# Side-chain changes in a nanobody designed against a Trm112 family protein

The target is a Trm112 family protein from Bradymonadaceae, or possibly one domain of it.

Target sequence: MASADSLSKLLRCPETRQELRPLDDSKLDELNEAIRAGELHNHAGDEVEQTLDAGLIREDDAVVYPIRDGVPNLLIDDRIPLKDSD

The site is largely hydrophobic. It spans the target's N-terminus, a helix bearing Leu7, Ser8, Leu10 and Leu11, strand residues including Pro22, Leu56 and Ile67, and a loop bearing Gly70, Pro72 and Leu74. Target Asp25 adds a negative charge.

The binder is a 123-residue nanobody (VHH) that starts as: QVQLVESGGGLVQAGGSLRLSCAASGRLEVLYIFAWFRQAPGKEREFVAAVTFDGTTYYADSVKGRFTISRDNAKNTVFLQMNSLKPEDTAVYYCAALGLVRRGGNSEFQVYWGQGTQVTVSS

Predicted starting complex, target first:
């Protein structure tokens, strides 16, 4: 039975269908420092060259979908893995 | 602060159509999800339809094939086209939206509600 409190459950990983939640600022800052250092690569293996304004982290904490200019990017190739198994 | 205002409700005969609109205004972040809920007298508020930022749609079983949700991201507006209306569709229809807000340096989801618009389907 869907309620307004369950609307966030419609934001889902396109691969695993796990729920997505907002990335906290401390992790965002960590990722952005890695981006500025040229040390962060996306799922496709490409260097991430633009910092993130925000992110959506998957329920299992394994990946982040970037948000830039308020726009989420849910492309699997562009996501940022946080765990080796990604 | 986001404010949602519904319009397009009214009285219609069974088998007819109505189109609801909901416009978002105020200090807007991107609204990731728009949704419609409805509440008939004496009943709990129920989900009707939702559309995500990327255009994915969801419908309650009771409205599939009759209702179509759509959004205009440039105008921060969501629509509900209601066809083949039945008396059991009679309810107050509420617009809802999900956005991201910052509180104390962290991002959190925030749900916004409209005031509702009455839809009455006569037999």
């Amino acid at each position: 039975m869907a309620s307004a409190d369950s609307l966030s459950k419609l934001l889902r990983c396109p691969e695993t269908r796990q729920e997505l939640r907002p990335l906290d600022d401390s992790k965002l800052d960590e990722l952005n420092e890695a981006i500025r250092a040229g040390e962060l690569h996306n799922h496709a293996g490409d260097e991430v060259e633009q910092t993130l304004d925000a992110g959506l982290i998957r329920e299992d904490d394994a990946v982040v979908y970037p948000i830039r200019d308020g726009v989420p990017n849910l492309l699997i190739d562009d996501r940022i893995p946080l765990k080796d198994s990604d | 602060q986001v404010q949602l205002v519904e319009s397009g409700g009214g009285l219609v005969q069974a088998g007819g159509s109505l189109r609801l609109s909901c416009a978002a205004s105020g200090r807007l972040e991107v609204l990731y999800i728009f949704a419609w809920f409805r509440q008939a007298p004496g009943k709990e508020r129920e989900f009707v339809a939702a559309v995500t930022f990327d255009g994915t749609t969801y419908y309650a079983d009771s409205v599939k094939g009759r209702f179509t949700i759509s959004r205009d991201n440039a105008k921060n507006t969501v629509f509900l086209q209601m066809n083949s209306l039945k008396p059991e569709d009679t309810a107050v229809y509420y617009c809802a939206a999900l956005g991201l807000v910052r509180r104390g340096g962290n991002s959190e989801f925030q749900v916004y509600w409209g005031q509702g618009t009455q839809v009455t389907v006569s037999s």

Numbering runs sequentially along each chain, and CDR1 to CDR3 are the nanobody's variable loops. All structures and effects on binding described here are computed predictions, not measurements. Each mutant carries changes to the binder and is compared with the parent sequence, the best design up to that point.

## Mutant 1

With Tyr32 to Leu in CDR1 and Ser107 to Asn in CDR3, the modelled interaction gets stronger. Tyr32 lies against target Leu11 and Pro72. The smaller leucine keeps Leu11, while binder Val30 takes up Pro72. Asn107, like the serine, only grazes the target around Pro22 and Asp25. CDR1 may fit better around the leucine, although either change could be responsible. This mutant becomes the parent sequence.

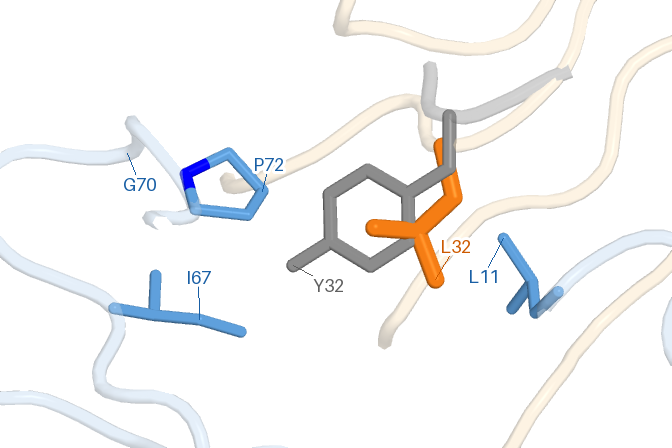
Tyr32 to Leu beside target Leu11, Ile67 and Pro72, with the old side chain gray, the new one orange and target residues blue. In every panel, a dashed line is a polar contact in that particular model; the text goes by what most predictions agree on, which may be fewer bonds.

## Mutant 2

Leu32 to Tyr, combined with Leu98 to Val in CDR3, is predicted to bind far worse. The restored tyrosine reaches target Ile67 and Pro72 as well as Leu11. Leu98 spans Leu7, Ser8 and Leu11 of the target helix, whereas the shorter valine reaches only Leu7. Poorer coverage of the helix may add to any cost of reversing the earlier change.

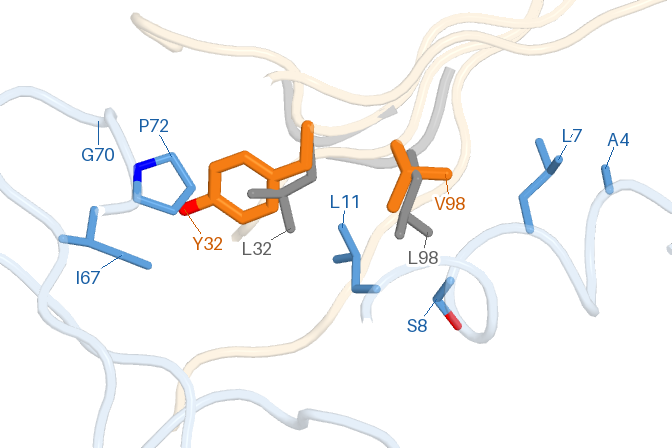
Leu32 to Tyr and Leu98 to Val, with target Leu7, Ser8, Leu11, Ile67 and Pro72.

## Mutant 3

The calculation strongly disfavors Leu32 to Gly paired with Phe109 to Trp in CDR3. Lacking a side chain, Gly32 gives up most of the contact with target Leu11, and binder Val30 loses target Gly70 and Pro72. Phe109 sits among target Ser8, Leu11, Arg21, Pro22 and Leu56, and tryptophan retains all but Arg21. A looser CDR1 and an oversized ring are both plausible causes.

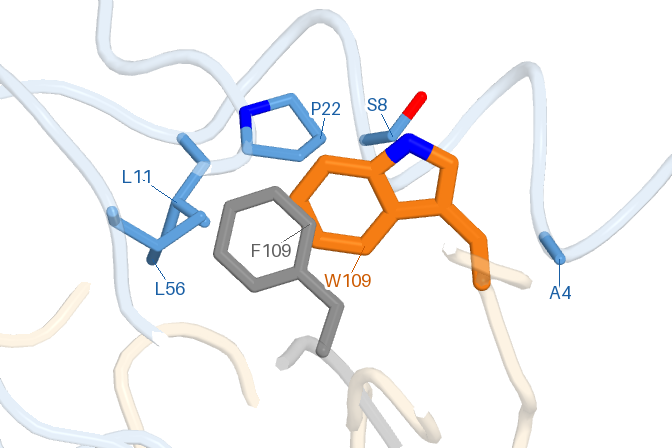
Phe109 to Trp near target Ser8, Leu11, Pro22 and Leu56, with the old binder superimposed on the new pose.

## Mutant 4

Ile33 to Pro in CDR1 and Asp54 to Glu in CDR2 come out behind in the prediction. Proline keeps the isoleucine's contacts with target Leu7 and Leu11 and adds Leu10, while either acid merely brushes target Leu74. Elsewhere, binder Val30 loses target Pro72 and framework Phe37 loses target Leu7, suggesting that proline's constrained backbone may shift how the binder sits.

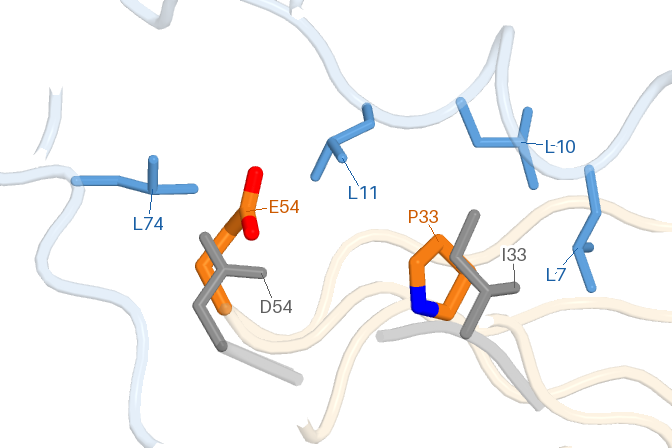
Ile33 to Pro and Asp54 to Glu, with target Leu7, Leu10, Leu11 and Leu74.

## Mutant 5

Changing Ile33 to Phe and Phe109 to Ile is predicted to destabilize the complex greatly. Phe33 adds target Leu10 to its neighbors, but Ile109 holds only target Pro22, giving up Ser8, Leu11, Arg21 and Leu56. The isoleucine appears too short to bridge the target's helix and strands as the phenyl ring does, and extra bulk at position 33 may also carry a cost.

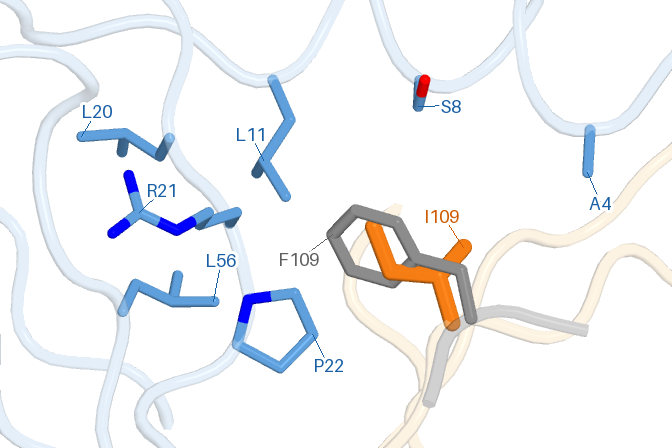
Phe109 to Ile among target Ser8, Leu11, Arg21, Pro22 and Leu56.

## Mutant 6

Glu29 to Leu in CDR1 and Phe53 to Tyr in CDR2 leave predicted binding about the same, so the parent sequence is retained. Position 29 goes from no lasting contact to a faint one with target Gly70. The ring at 53 stays on target Pro72 and trades Leu74 for Val71, perhaps an even exchange. Binder Phe37 loses target Leu7 with no evident net penalty.

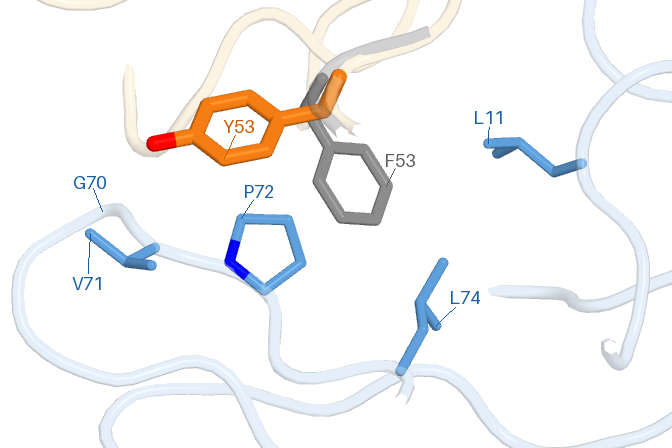
Phe53 to Tyr beside target Gly70, Val71, Pro72 and Leu74.

## Mutant 7

With Leu32 to Pro and, in CDR3, Gly105 to Phe, the modelled interaction gets much weaker. The contacts do not explain this: Pro32 still meets target Leu11, position 105 remains at the fringe of target Asp25, and binder Asn107 even gains a hydrogen bond to that aspartate. Both changes restrict the backbone, so loop strain is a possibility.

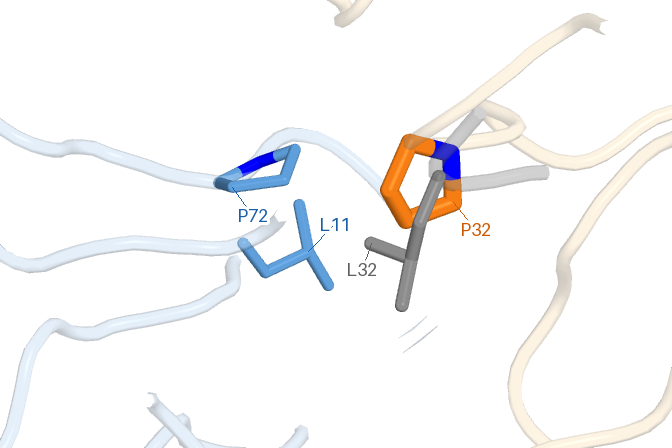
Leu32 to Pro with target Leu11 and Pro72.

## Mutant 8

Leu32 to Pro, now with Asp54 to Gly, is predicted to bind worse. Proline again preserves the contact with target Leu11, and Gly54 loses only a marginal approach to target Leu74. The shared proline is a reasonable suspect here and in mutant 7, though the smaller penalty here suggests that the accompanying change also matters.

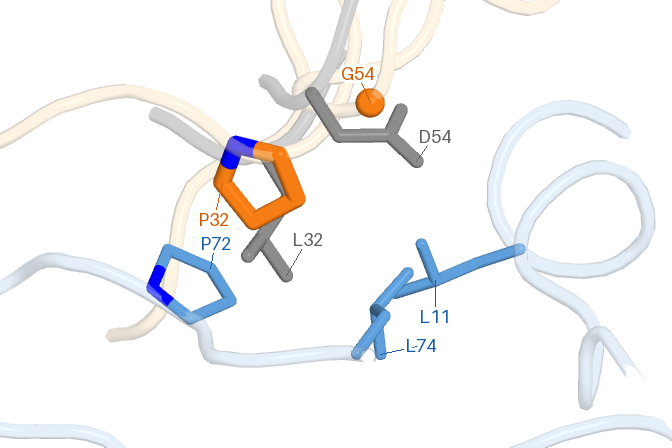
Leu32 to Pro and Asp54 to Gly, with target Leu11, Pro72 and Leu74.

## Mutant 9

Phe53 to Leu, together with Ala97 to Phe in CDR3, is disfavored by the calculation. Leu53 keeps target Pro72 but loses Leu74, which binder Asp54 now contacts, and binder Tyr58 gains a hydrogen bond to target Arg17. Neither residue at 97 engages the target consistently. An aromatic ring may cover the target loop better than leucine, or the bulk of Phe97 may disturb the binder itself.

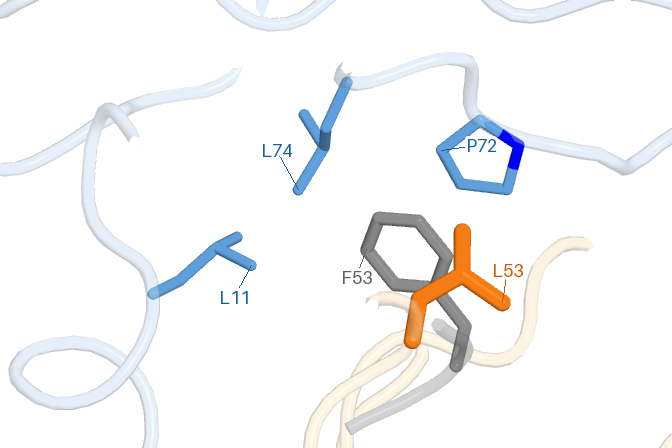
Phe53 to Leu near target Leu11, Pro72 and Leu74.

## Mutant 10

The combination of Glu29 to Leu and Leu98 to Tyr is predicted to destabilize the complex. Leu29 again just skims target Gly70. Tyr98 meets the same target helix residues as the leucine, but binder Phe109 loses target Ser8 and picks up Leu20. Since Leu29 appears tolerated in mutant 6, crowding by the tyrosine is the likelier explanation.

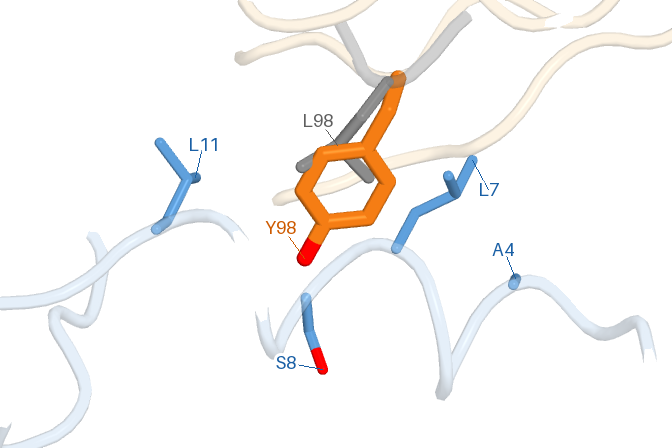
Leu98 to Tyr against target Ala4, Leu7, Ser8 and Leu11.

## Mutant 11

Phe53 to Tyr, with Asn106 to Gln in CDR3, comes out roughly level in the prediction and is not carried forward. Tyr53 again exchanges target Leu74 for Val71, and binder Leu32 gains target Pro72. Asn106 rests against target Asp24 and hydrogen-bonds to the Asp25 backbone, whereas glutamine makes only glancing contact with them. That hydrogen bond therefore seems dispensable here.

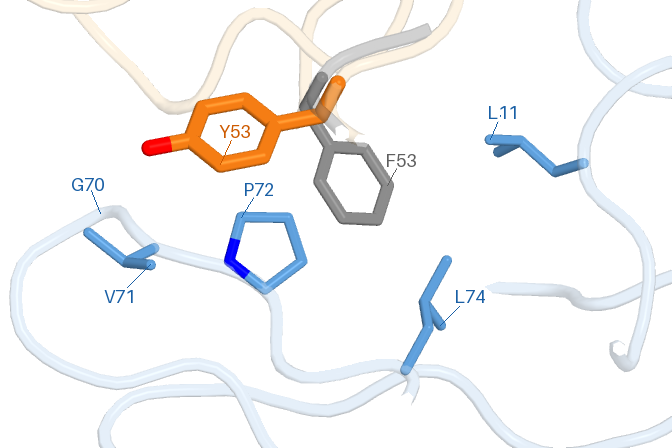
Phe53 to Tyr with target Val71, Pro72 and Leu74.

## Mutant 12

After the CDR3 changes Arg102 to Lys and Gly105 to Asn, the modelled interaction is essentially unchanged, and the parent sequence stays. Lysine conserves the positive charge and the salt bridge to target Asp25, while Asn105 is as peripheral to that aspartate as the glycine. Either basic side chain appears adequate at 102.

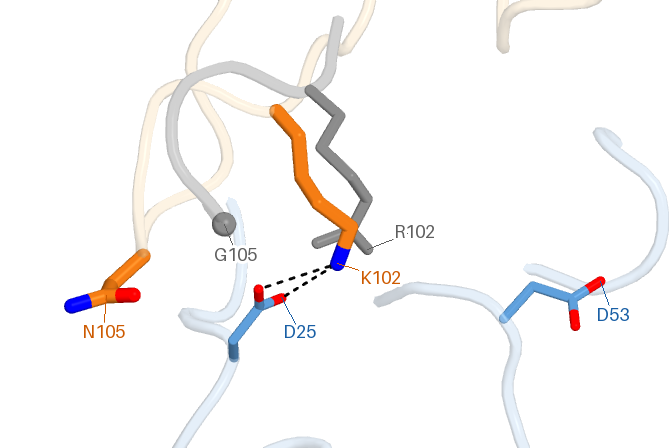
Arg102 to Lys and Gly105 to Asn, with target Asp25 and Asp53.

## Mutant 13

Leu98 to Trp and Phe109 to Tyr fall far behind in the prediction. Trp98 extends beyond the target helix to Pro22, which is also the only partner Tyr109 retains. Binder Leu100 loses that proline, and binder Arg102 swaps its salt bridge with target Asp25 for a hydrogen bond to the target Asp53 backbone. The larger side chains probably displace CDR3, and new contacts from binder Thr52 to target Leu10 and Leu11 do not compensate.

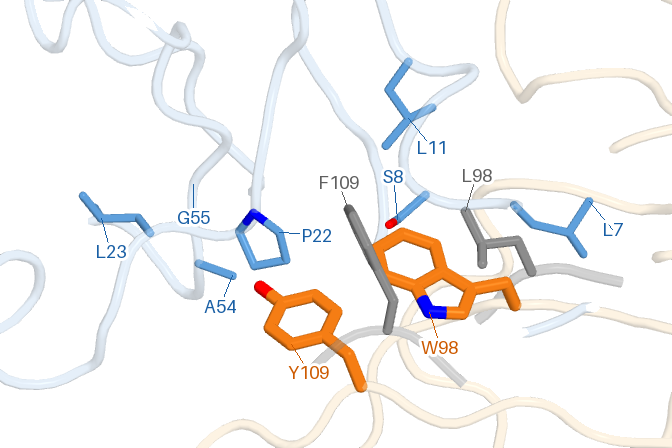
Leu98 to Trp and Phe109 to Tyr, with target Leu7, Ser8, Leu11 and Pro22.

## Mutant 14

The mutant with Phe53 to Asn and Tyr58 to Phe, both in CDR2, is predicted to bind worse. Asn53 keeps target Pro72 but not Leu74, Phe58 stays against target Leu10, and binder Leu32 gains target Pro72. A small polar amide is plausibly a poor match for this nonpolar loop, though removal of the Tyr58 hydroxyl may contribute.

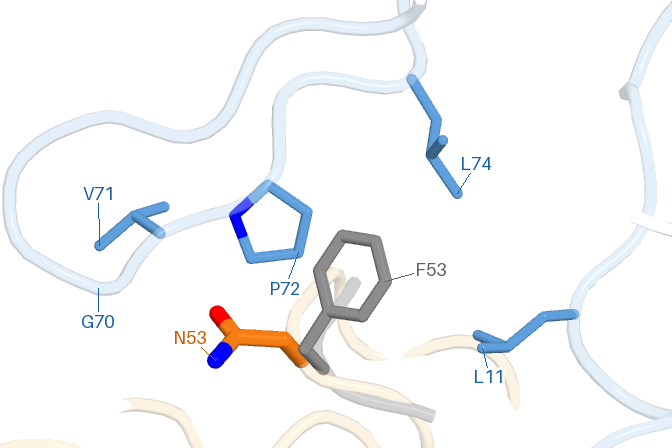
Phe53 to Asn beside target Val71, Pro72 and Leu74.

## Mutant 15

Val30 to Thr and Ile33 to Arg, both in CDR1, are heavily disfavored by the calculation. Threonine, similar in shape to valine, preserves the contacts with target Gly70 and Pro72. Arg33 keeps target Leu7 and Leu11 and reaches Leu10, hydrogen-bonding to its backbone, while binder Tyr58 loses that leucine. Placing a charge among leucines likely costs more than the hydrogen bond returns.

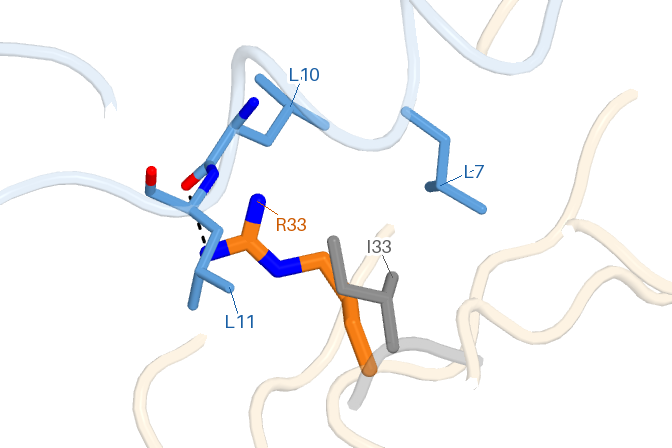
Ile33 to Arg among target Leu7, Leu10 and Leu11.

## Mutant 16

Ile33 to Tyr, with Ala96 to Leu in CDR3, makes the modelled interaction far weaker. Tyr33 adds contact with target Leu10 and a hydrogen bond to the Leu7 backbone. Leu96 presses on target Leu7, which the alanine hardly reaches. Added contact does not bring a better prediction, possibly because there is too little room against the helix for the larger residues.

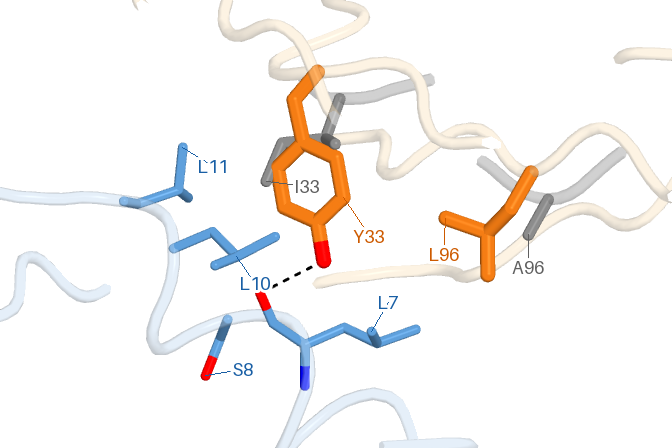
Ile33 to Tyr and Ala96 to Leu, with target Leu7, Ser8, Leu10 and Leu11.

## Mutant 17

Gly99 to Met and Val111 to Thr, both in CDR3, are predicted to stabilize the complex. Position 99 has no persistent target contact before or after. Val111 lies against target Ala4, whereas threonine only brushes Ala4 and Leu7, and framework Phe47 gains target Ala2. These contacts offer little explanation, though replacing a glycine might steady the loop. Both changes enter the parent sequence.

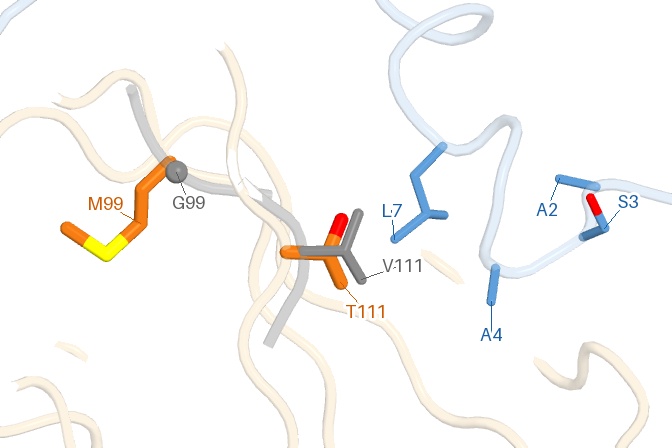
Gly99 to Met and Val111 to Thr, with target Ala2, Ser3, Ala4 and Leu7.

## Mutant 18

Ile33 to Tyr and Leu98 to Gln are predicted to bind much worse than the updated parent sequence. Ile33 and Leu98 both contact target Leu11, and neither replacement does. Tyr33 lies on target Leu7 and Leu10 and hydrogen-bonds to the Leu7 and Ser8 backbone, while Gln98 scarcely meets the helix. Binder Ala35, Phe37 and Phe47 lose target Leu7, Ala4 and Ala2, respectively. The lost nonpolar contact probably outweighs the new bonds.

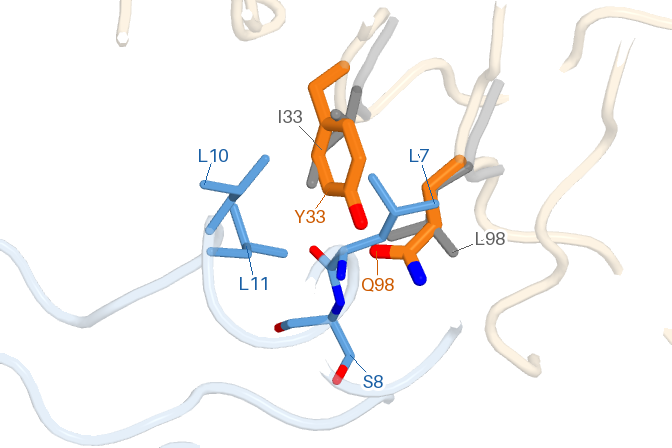
Ile33 to Tyr and Leu98 to Gln, with target Leu7, Ser8, Leu10 and Leu11.

## Mutant 19

Leu32 to Phe with Phe109 to Ile comes out far behind in the prediction. Phe32 reaches beyond target Leu11 to Leu56, Ile67 and Pro72, while binder Val30 loses target Ile67. As in mutant 5, Ile109 retains only target Pro22. A ring added at 32 apparently cannot replace the one removed at 109.

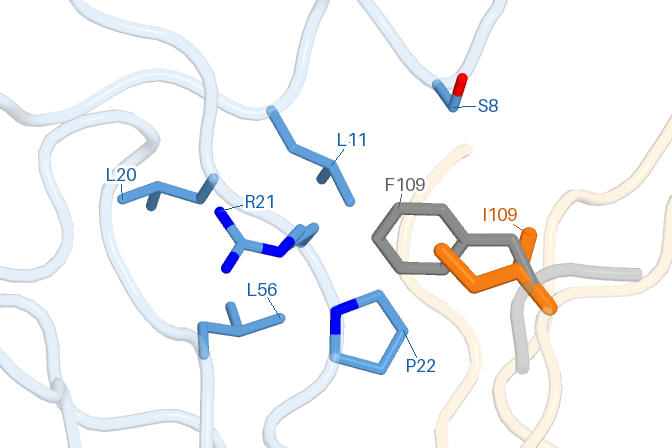
Phe109 to Ile with target Ser8, Leu11, Arg21, Pro22 and Leu56.

## Final design

The best design overall is mutant 17, which carries Tyr32 to Leu, Gly99 to Met, Ser107 to Asn and Val111 to Thr. It is predicted to bind far better than the starting nanobody, and its interface is modelled with confidence.

Final sequence: QVQLVESGGGLVQAGGSLRLSCAASGRLEVLLIFAWFRQAPGKEREFVAAVTFDGTTYYADSVKGRFTISRDNAKNTVFLQMNSLKPEDTAVYYCAALMLVRRGGNNEFQTYWGQGTQVTVSS

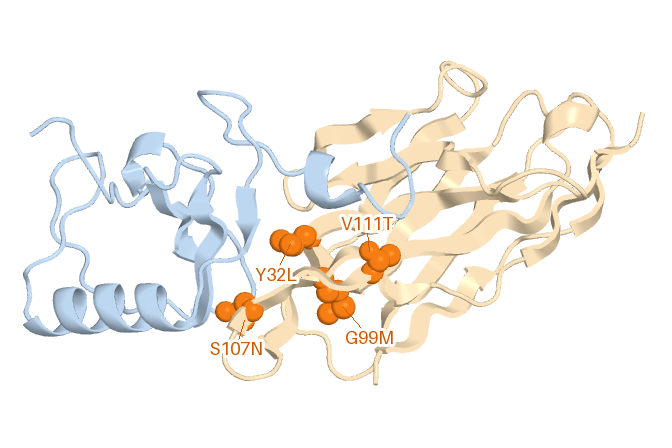
The final complex, with the target pale blue, the binder pale orange and side chains that differ from the start shown as orange spheres.

## What this target wants from a binder

The predictions favor closely fitted nonpolar side chains around the target helix, especially Leu11. Because the changes come in pairs, preferences at single positions are inferences.

Binder Leu32, Ile33, Leu98 and Phe109 converge on target Leu11. Medium-sized aliphatic residues are favored at 32, 33 and 98. Phenylalanine is favored at 109, where it links the helix to target Arg21, Pro22 and Leu56, and mutants with Ile, Tyr or Trp there all fall far behind.

Around this core, binder Val30 and an aromatic residue at 53, Phe or Tyr, cover the target's Pro72 loop. Binder Ala35 and Tyr58 flank the helix, Leu100 meets target Pro22, and framework Phe37, Phe47 and Trp113 cover the target's N-terminal end. Arg or Lys at 102 pairs with target Asp25, and nearby binder positions 105 and 106 tolerate the amides tried. Asn107, Met99 and Thr111 belong to favored pairs despite little direct contact.

The predictions argue against proline at 32 or 33, glycine at 32, aromatic bulk at 32, 33 or 98, a charge at 33, and a shorter or polar residue at 98. Extra contacts or backbone hydrogen bonds along the helix do not appear to make up for a disturbed hydrophobic fit.